Mutations in a nanobody designed against PqqA binding protein

The target was PqqA binding protein: MDPAAIPALPRGVRLHHDRVRGGWVLLAPERAVTLDPIAHAILSEVDGTRSLAEITGILAARYAAPPEQIAADAAGFLQALHARRFLDLSP

The starting nanobody, numbered sequentially along its chain, was: QLQLVESGGGLVQAGGSLRLSCTASGFSYAMGWFRQGPGKEREFVASIFVVGDITYYADSVKGRFTISRDNAKNTLYLQMNSLKSEDTAVYYCAARTRARVDFSLSESWYDYWGKGTRVTVSS

Structure prediction before any mutation:
Amino acid sequence: MDPAAIPALPRGVRLHHDRVRGGWVLLAPERAVTLDPIAHAILSEVDGTRSLAEITGILAARYAAPPEQIAADAAGFLQALHARRFLDLSP
Amino acid sequence: QLQLVESGGGLVQAGGSLRLSCTASGFSYAMGWFRQGPGKEREFVASIFVVGDITYYADSVKGRFTISRDNAKNTLYLQMNSLKSEDTAVYYCAARTRARVDFSLSESWYDYWGKGTRVTVSS
């Protein structure tokens, strides 16, 4: 995955706090996925302007995680969302 | 490979308390406790995430058990109070080292497991 790629939520896709069940979901027209706290943390840094490299740097510093591990995990997670059409990537 | 080593199990009287520990050899995004009682399937007990110390508990242990984590030591704790005979089980530490969607409290969500520590609650 290109570290310079810029992820963004497509129109109609948003983070939603499910107050009834507790926790976060990624909502799209006619579907949703339940987010664990780590997935929610990654998506909270997706703003349509930050590159994958910038998102990775923020997360690595915040969680004192091994940088190569969190970069690979964030890239794989965001690629999986892109493949399922929950996420846009530009160039 | 991440290695998990539990300790702190033993024999305790009903109404008593016990503290379990699990030391991990490295980083994980989440850790949890599962247990398997005699003749039963392994069941979820509690989990904690590195993010904000967010915790989840099985209904059967809420208010009695407290999960905590020392991230600097990669160590997971389970404080078990007001123990009941139904709490008798082998307790397993589990860890998740990858982020993904489709979050679940099930054991299939966890990547690495310890060998377990036995807790016996006598009446």

All structures and outcomes described here were computed predictions, untested by experiment.

The first mutant changed the binder's threonine 97 to valine and arginine 100 to tyrosine. Thr97 had grazed the target's Gln69 and Asp73, and Arg100 its Asp36, Ala39 and Phe77. Predicted binding held about steady, so the starting design remained the incumbent, the best so far. Tyr100 formed backbone hydrogen bonds with target Asp36, to no evident benefit.

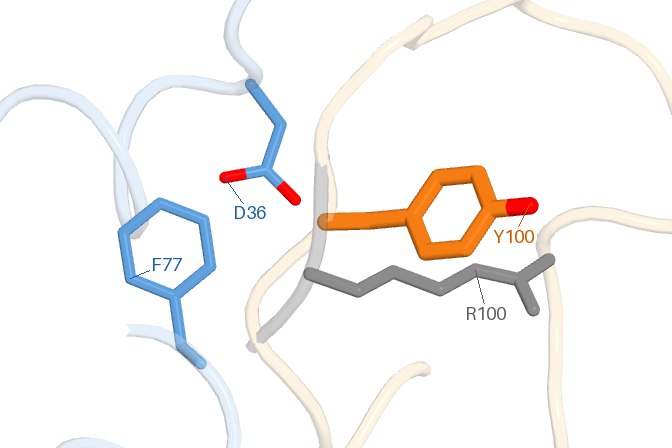
Arginine 100 (gray) to tyrosine (orange), with target Asp36 and Phe77 (blue). These views use one predicted model apiece and draw its polar contacts as dashes; the text goes by what most predictions agree on, which may be fewer bonds.

Phenylalanine 27 to tyrosine was paired with aspartate 102 to tyrosine. Phe27 had rested on target Ala65 and Pro66, while Asp102 had made a backbone hydrogen bond with target Thr34 and a salt bridge with Arg84. The pair made the nanobody a worse predicted binder. No reliable bound structure emerged to explain why.

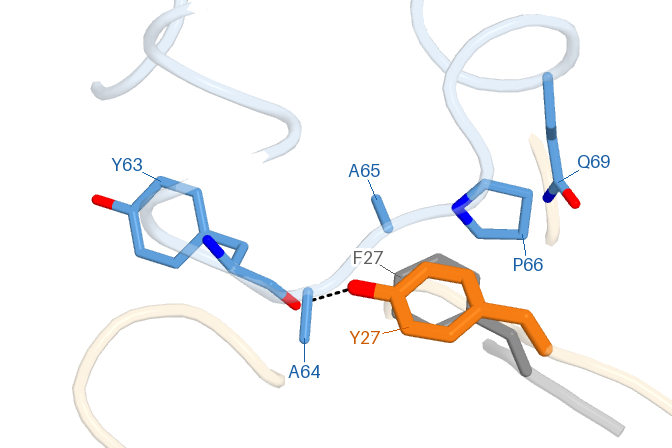
Phenylalanine 27 to tyrosine, near target Ala65 and Pro66.

The next mutant combined threonine 97 to serine with phenylalanine 103 to leucine. Thr97 had lain beside target Gln69 and Asp73, and the Phe103 ring had leaned on target Asp36. Predicted affinity stayed about level, and neither mutation was kept. Leu103 maintained the contact with Asp36 and Ser97 made a backbone hydrogen bond to Gln69, perhaps offsetting the loss of the binder's Asp102 salt bridge and Trp109 packing.

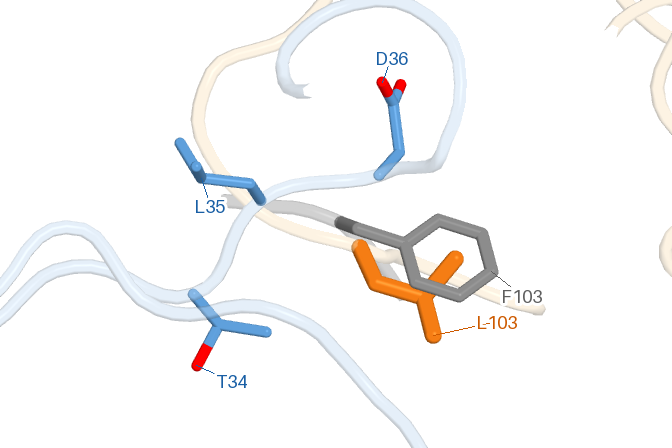
Phenylalanine 103 to leucine, with target Thr34, Leu35 and Asp36.

Phenylalanine 49 to alanine replaced a ring that lay against target Asp36, Pro37 and Ile38. Compared with the incumbent, this mutant's modelled binding was judged worse. Its placement on the target was uncertain, but a methyl group probably could not cover the surface the ring had covered.

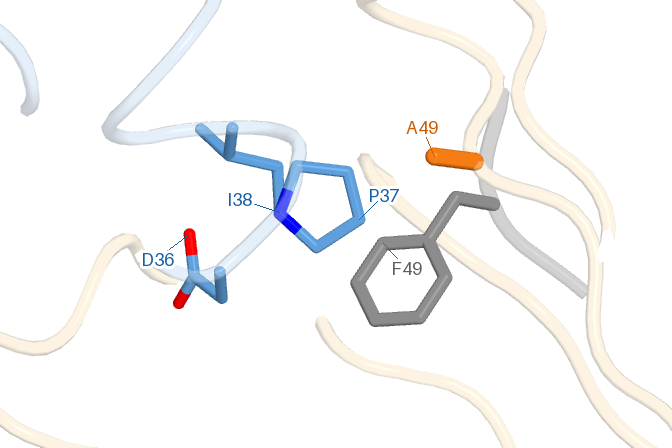
Phenylalanine 49 to alanine, with target Asp36, Pro37 and Ile38.

Tyrosine 29 to glutamine came with phenylalanine 103 to asparagine. Tyr29 had packed against target Ile38 and Asp73, hydrogen bonding to the latter, and Phe103 against target Asp36. Predicted binding deteriorated. The complex could not be modelled with confidence; trading two rings for amides plausibly cost nonpolar contact.

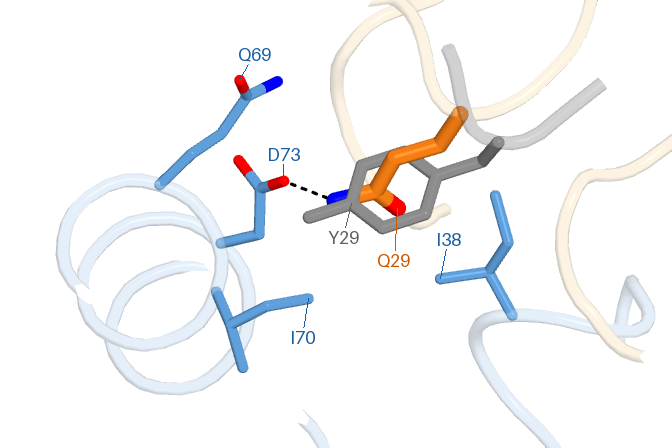
Tyrosine 29 to glutamine, near target Ile38 and Asp73.

Alanine 99 to valine enlarged a side chain that had touched target Ile38. It made the nanobody a better predicted binder, and this mutant became the incumbent. Val99 reached target Ile38, Ala39, Ile42, Asp73 and Phe77, while binder Phe103 gained contact with target Leu35. The branched side chain probably filled a largely hydrophobic hollow between the target's helices.

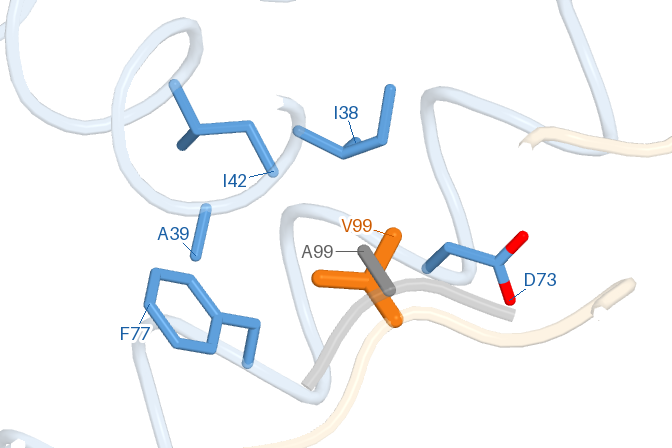
Alanine 99 to valine, among target Ile38, Ala39, Ile42, Asp73 and Phe77.

Valine 99 to alanine was then combined with valine 101 to threonine. Val99 had occupied that hollow, and Val101 had met target Val33, Phe77 and Leu81. Computed affinity fell sharply. No dependable structure was obtained, but the reversal presumably gave up packing, and threonine may have brought a hydroxyl into nonpolar surroundings.

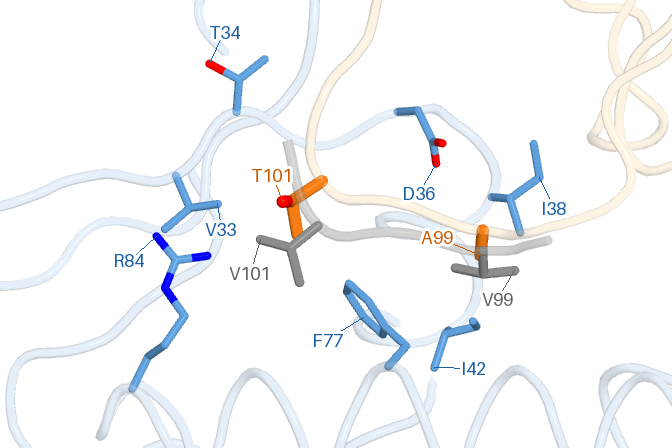
Valine 101 to threonine and valine 99 to alanine, near target Val33, Ile38, Ile42 and Phe77.

Another mutant changed valine 50 to serine and valine 101 to leucine. Val50 had only brushed target Ile38 and Tyr63, whereas Val101 had sat on Val33, Phe77 and Leu81. Its modelled binding was judged worse than the incumbent's. Leu101 exchanged target Val33 for Arg84, which lost its salt bridge to binder Asp102. The longer side chain may have fitted poorly, though the serine could also have contributed.

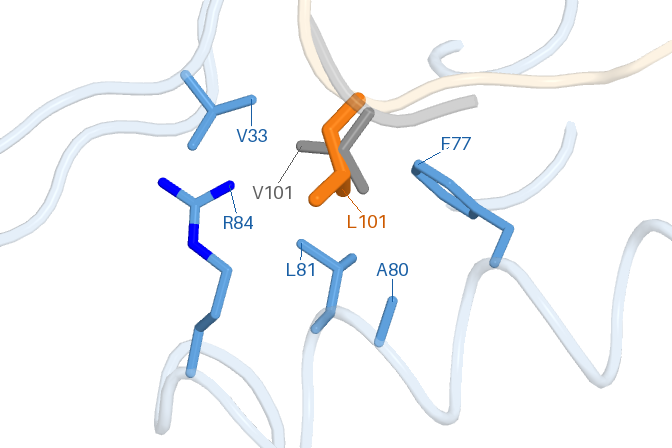
Valine 101 to leucine, near target Val33, Phe77, Leu81 and Arg84.

Phenylalanine 103 to leucine was next tried alone. Phe103 now lay along target Thr34, Leu35 and Asp36, with a backbone hydrogen bond to Thr34. Predicted binding was little changed, and the incumbent stayed. Leu103 kept only Asp36, and other contacts lapsed, including binder Asp102's salt bridge. A new bridge from binder Arg96 to target Asp36 may have compensated.

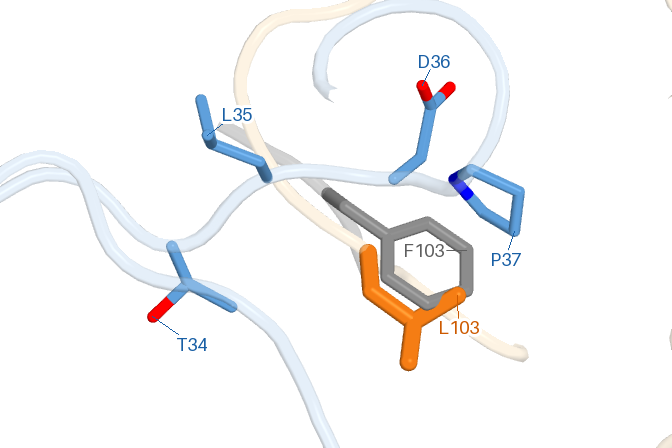
Phenylalanine 103 to leucine, beside target Thr34 through Pro37.

Glycine 52 to alanine accompanied valine 99 to alanine. Gly52 had no lasting target contact, while Val99 had filled the space by target Ile42 and Phe77. Together they made the nanobody a worse predicted binder. Ala52 reached target Pro37 and several other contacts shifted, but Ala99 retained only Ile38, suggesting that the emptied hollow outweighed any gains.

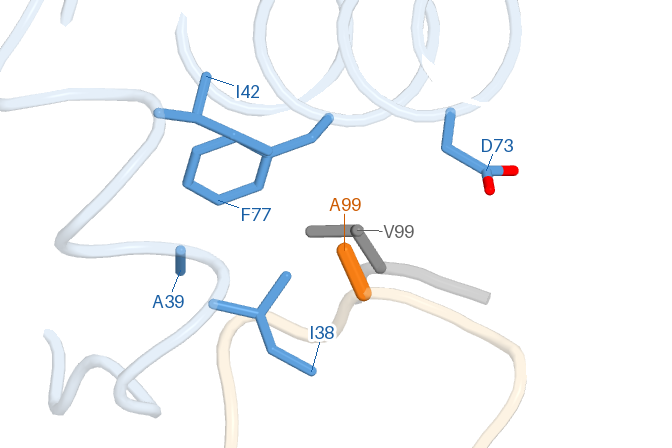
Valine 99 to alanine, near target Ile38, Ile42 and Phe77.

Aspartate 102 to glycine was paired with tryptophan 109 to glutamine. Asp102 had formed the salt bridge with target Arg84, and Trp109 had rested on target Asp36. Predicted affinity rose greatly, and both mutations were carried forward. Neither new residue made much contact. Instead, binder Tyr56 met target Pro37, binder Arg96 formed a salt bridge with target Asp36, and binder Phe103 altered its hydrogen bonding to target Thr34. A flexible glycine, the removal of a bulky ring, or both may have let the loop settle differently.

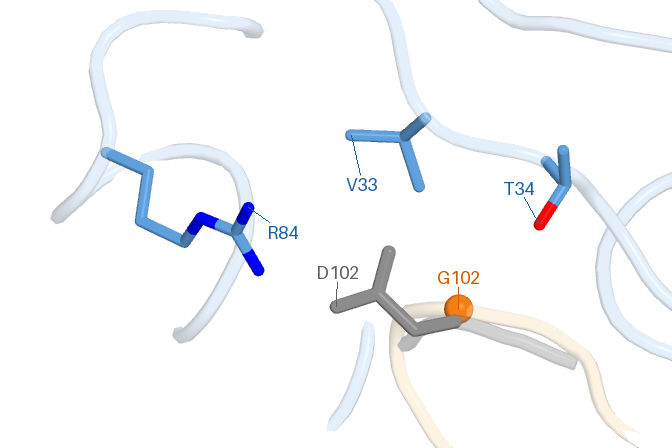
Aspartate 102 to glycine, with target Val33, Thr34 and Arg84.

Phenylalanine 49 to leucine replaced the ring lying on target Asp36 and Pro37. Against the new incumbent, modelled binding was judged far worse. Leu49 touched Pro37 and Ile38 but not Asp36, and binder Val51, Val99 and Phe103 also lost contacts. Taken with the alanine result, this suggested that the site favored a flat ring over an aliphatic group.

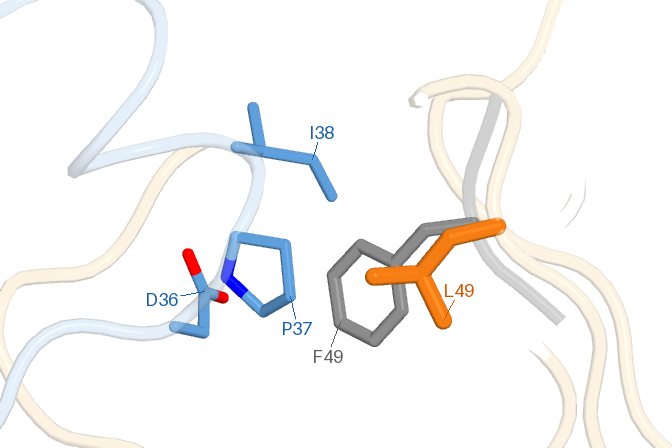
Phenylalanine 49 to leucine, with target Asp36, Pro37 and Ile38.

Threonine 97 to valine and arginine 100 to tyrosine were then made in this incumbent. Thr97 had skimmed target Gln69 and Asp73, and Arg100 target Ala39 and Phe77. Predicted binding improved, and both were kept. The new residues remained peripheral, but binder Phe103 regained its backbone-to-backbone hydrogen bond with target Thr34. The same pair had been neutral at the start, so its benefit probably depended on a loop reshaped by the intervening mutations.

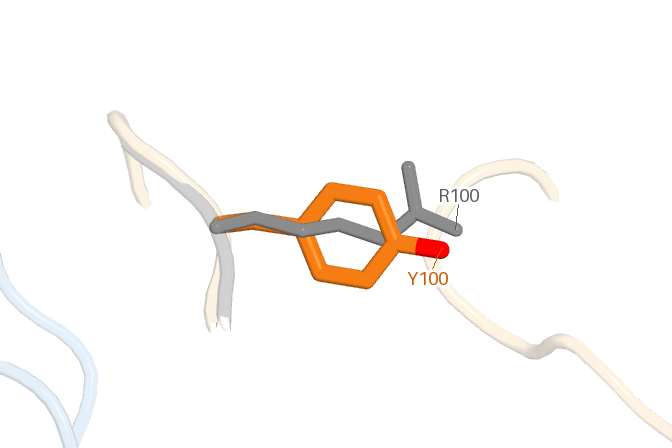
Arginine 100 to tyrosine in the binder.

Tyrosine 29 to asparagine came with valine 101 to tyrosine. Tyr29 had contacted target Ile38, Ile70 and Asp73, and Val101 target Phe77, Leu81 and Arg84. These mutations made the nanobody a far worse predicted binder. Asn29 kept only Ile38, losing the hydrogen bond to Asp73, while Tyr101 left Phe77 and reached target Val33 and Phe86. Either the short amide or the oversized ring could have been responsible.

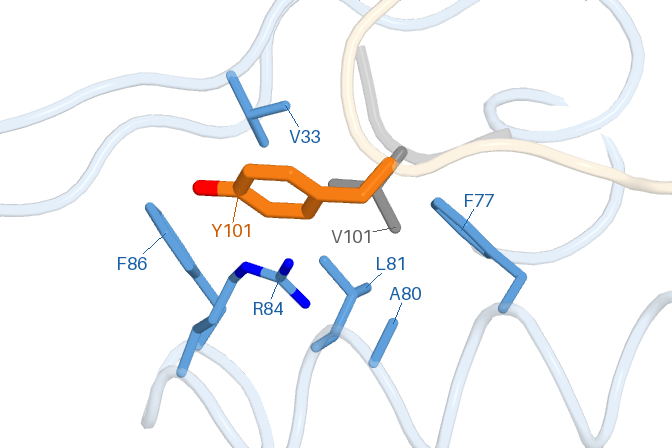
Valine 101 to tyrosine, near target Val33, Phe77, Leu81, Arg84 and Phe86.

Phenylalanine 49 to tyrosine and phenylalanine 103 to tyrosine added hydroxyls to rings that had covered, respectively, target Asp36 and Pro37 and target Thr34 through Asp36. Computed affinity dropped steeply. Tyr49 kept its partners and added Ile38, but Tyr103 retained only packing against Thr34, without hydrogen bonds. That pointed toward poor accommodation at position 103, although the mutations were not separated.

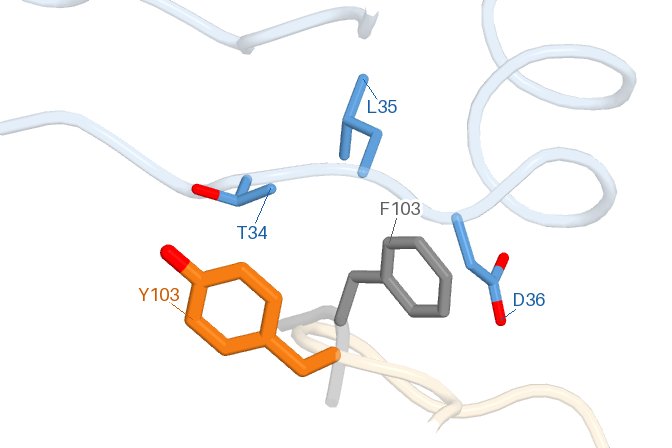
Phenylalanine 103 to tyrosine, with target Thr34, Leu35 and Asp36.

Glycine 102 to tyrosine was combined with phenylalanine 103 to lysine. Gly102 had lightly touched target Val33 and Thr34, and Phe103 had spanned Thr34 through Asp36. Modelled binding was judged far worse than the incumbent's. Tyr102 packed against Val33, while Lys103 held Thr34 but released Leu35 and Asp36. Lost flexibility and lost nonpolar packing were both plausible causes.

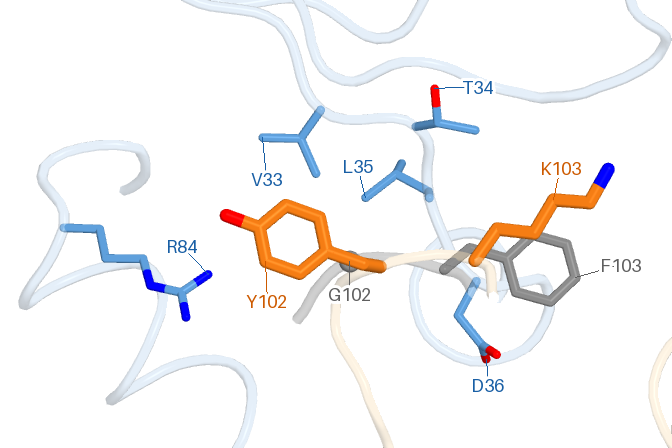
Phenylalanine 103 to lysine and glycine 102 to tyrosine, with target Val33 through Asp36 and Arg84.

Phenylalanine 103 to arginine, alone, replaced the same ring along target Thr34 through Asp36. Predicted binding deteriorated greatly. Arg103 preserved those contacts and added a hydrogen bond to the backbone of target Gly22, although binder Val101 lost target Arg84. The contacts hardly explained so large a decline; partly burying a charge may have been costly.

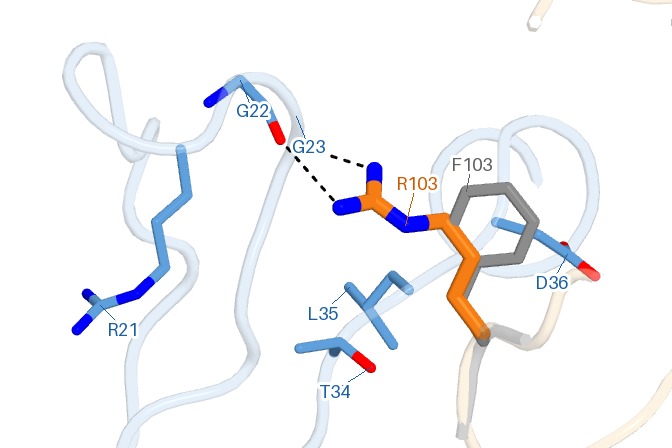
Phenylalanine 103 to arginine, near target Gly22, Thr34, Leu35 and Asp36.

Arginine 96 to threonine was paired with valine 101 to glycine. Arg96 had formed the salt bridge with target Asp36, and Val101 had pressed against target Phe77, Leu81 and Arg84. The pair made the nanobody a far worse predicted binder. Thr96 made no persistent contact and Gly101 only glancing ones, so the loss of charge pairing, hydrophobic packing or both was the likely cause.

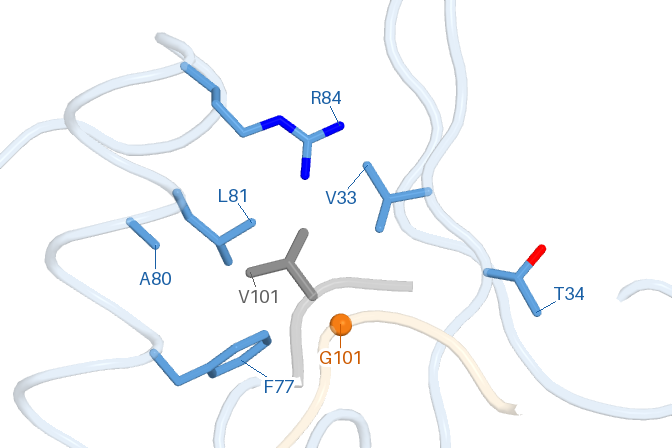
Valine 101 to glycine, near target Phe77, Leu81 and Arg84.

The best design carried threonine 97 to valine, alanine 99 to valine, arginine 100 to tyrosine, aspartate 102 to glycine and tryptophan 109 to glutamine. It was predicted to bind far better than the starting nanobody, through a confidently modelled interface. Its sequence was: QLQLVESGGGLVQAGGSLRLSCTASGFSYAMGWFRQGPGKEREFVASIFVVGDITYYADSVKGRFTISRDNAKNTLYLQMNSLKSEDTAVYYCAARVRVYVGFSLSESQYDYWGKGTRVTVSS

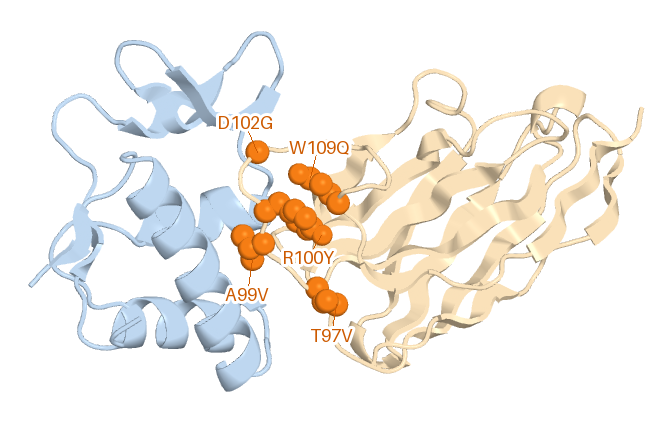
The final complex, with the target pale blue, the binder pale orange and the mutated side chains as orange spheres.

The predictions favored a binder with compact hydrophobic side chains against the target's helices: valine at 99 for Ile38, Ala39, Ile42 and Phe77, and valine at 101 for Phe77, Leu81 and Arg84. They favored phenylalanine at 49 over target Asp36 and Pro37, with binder Val51, Ile54 and Tyr56 also gathered around that proline. Position 103 suited a nonpolar residue along target Thr34 through Asp36, with phenylalanine retained and leucine tolerated in earlier incumbents. Binder Tyr29 and Arg96 supplied polar partners for target Asp73 and Asp36, and binder Phe27 covered target Ala65 and Pro66. Gly102 with Gln109, and then Val97 with Tyr100, appeared to help indirectly, as pairs.

The clearest things to avoid were alanine at 99, alanine or leucine at 49 and arginine at 103. Every mutant that replaced binder Phe27, Tyr29, Arg96 or Val101 also had lower predicted binding, although each carried a second mutation.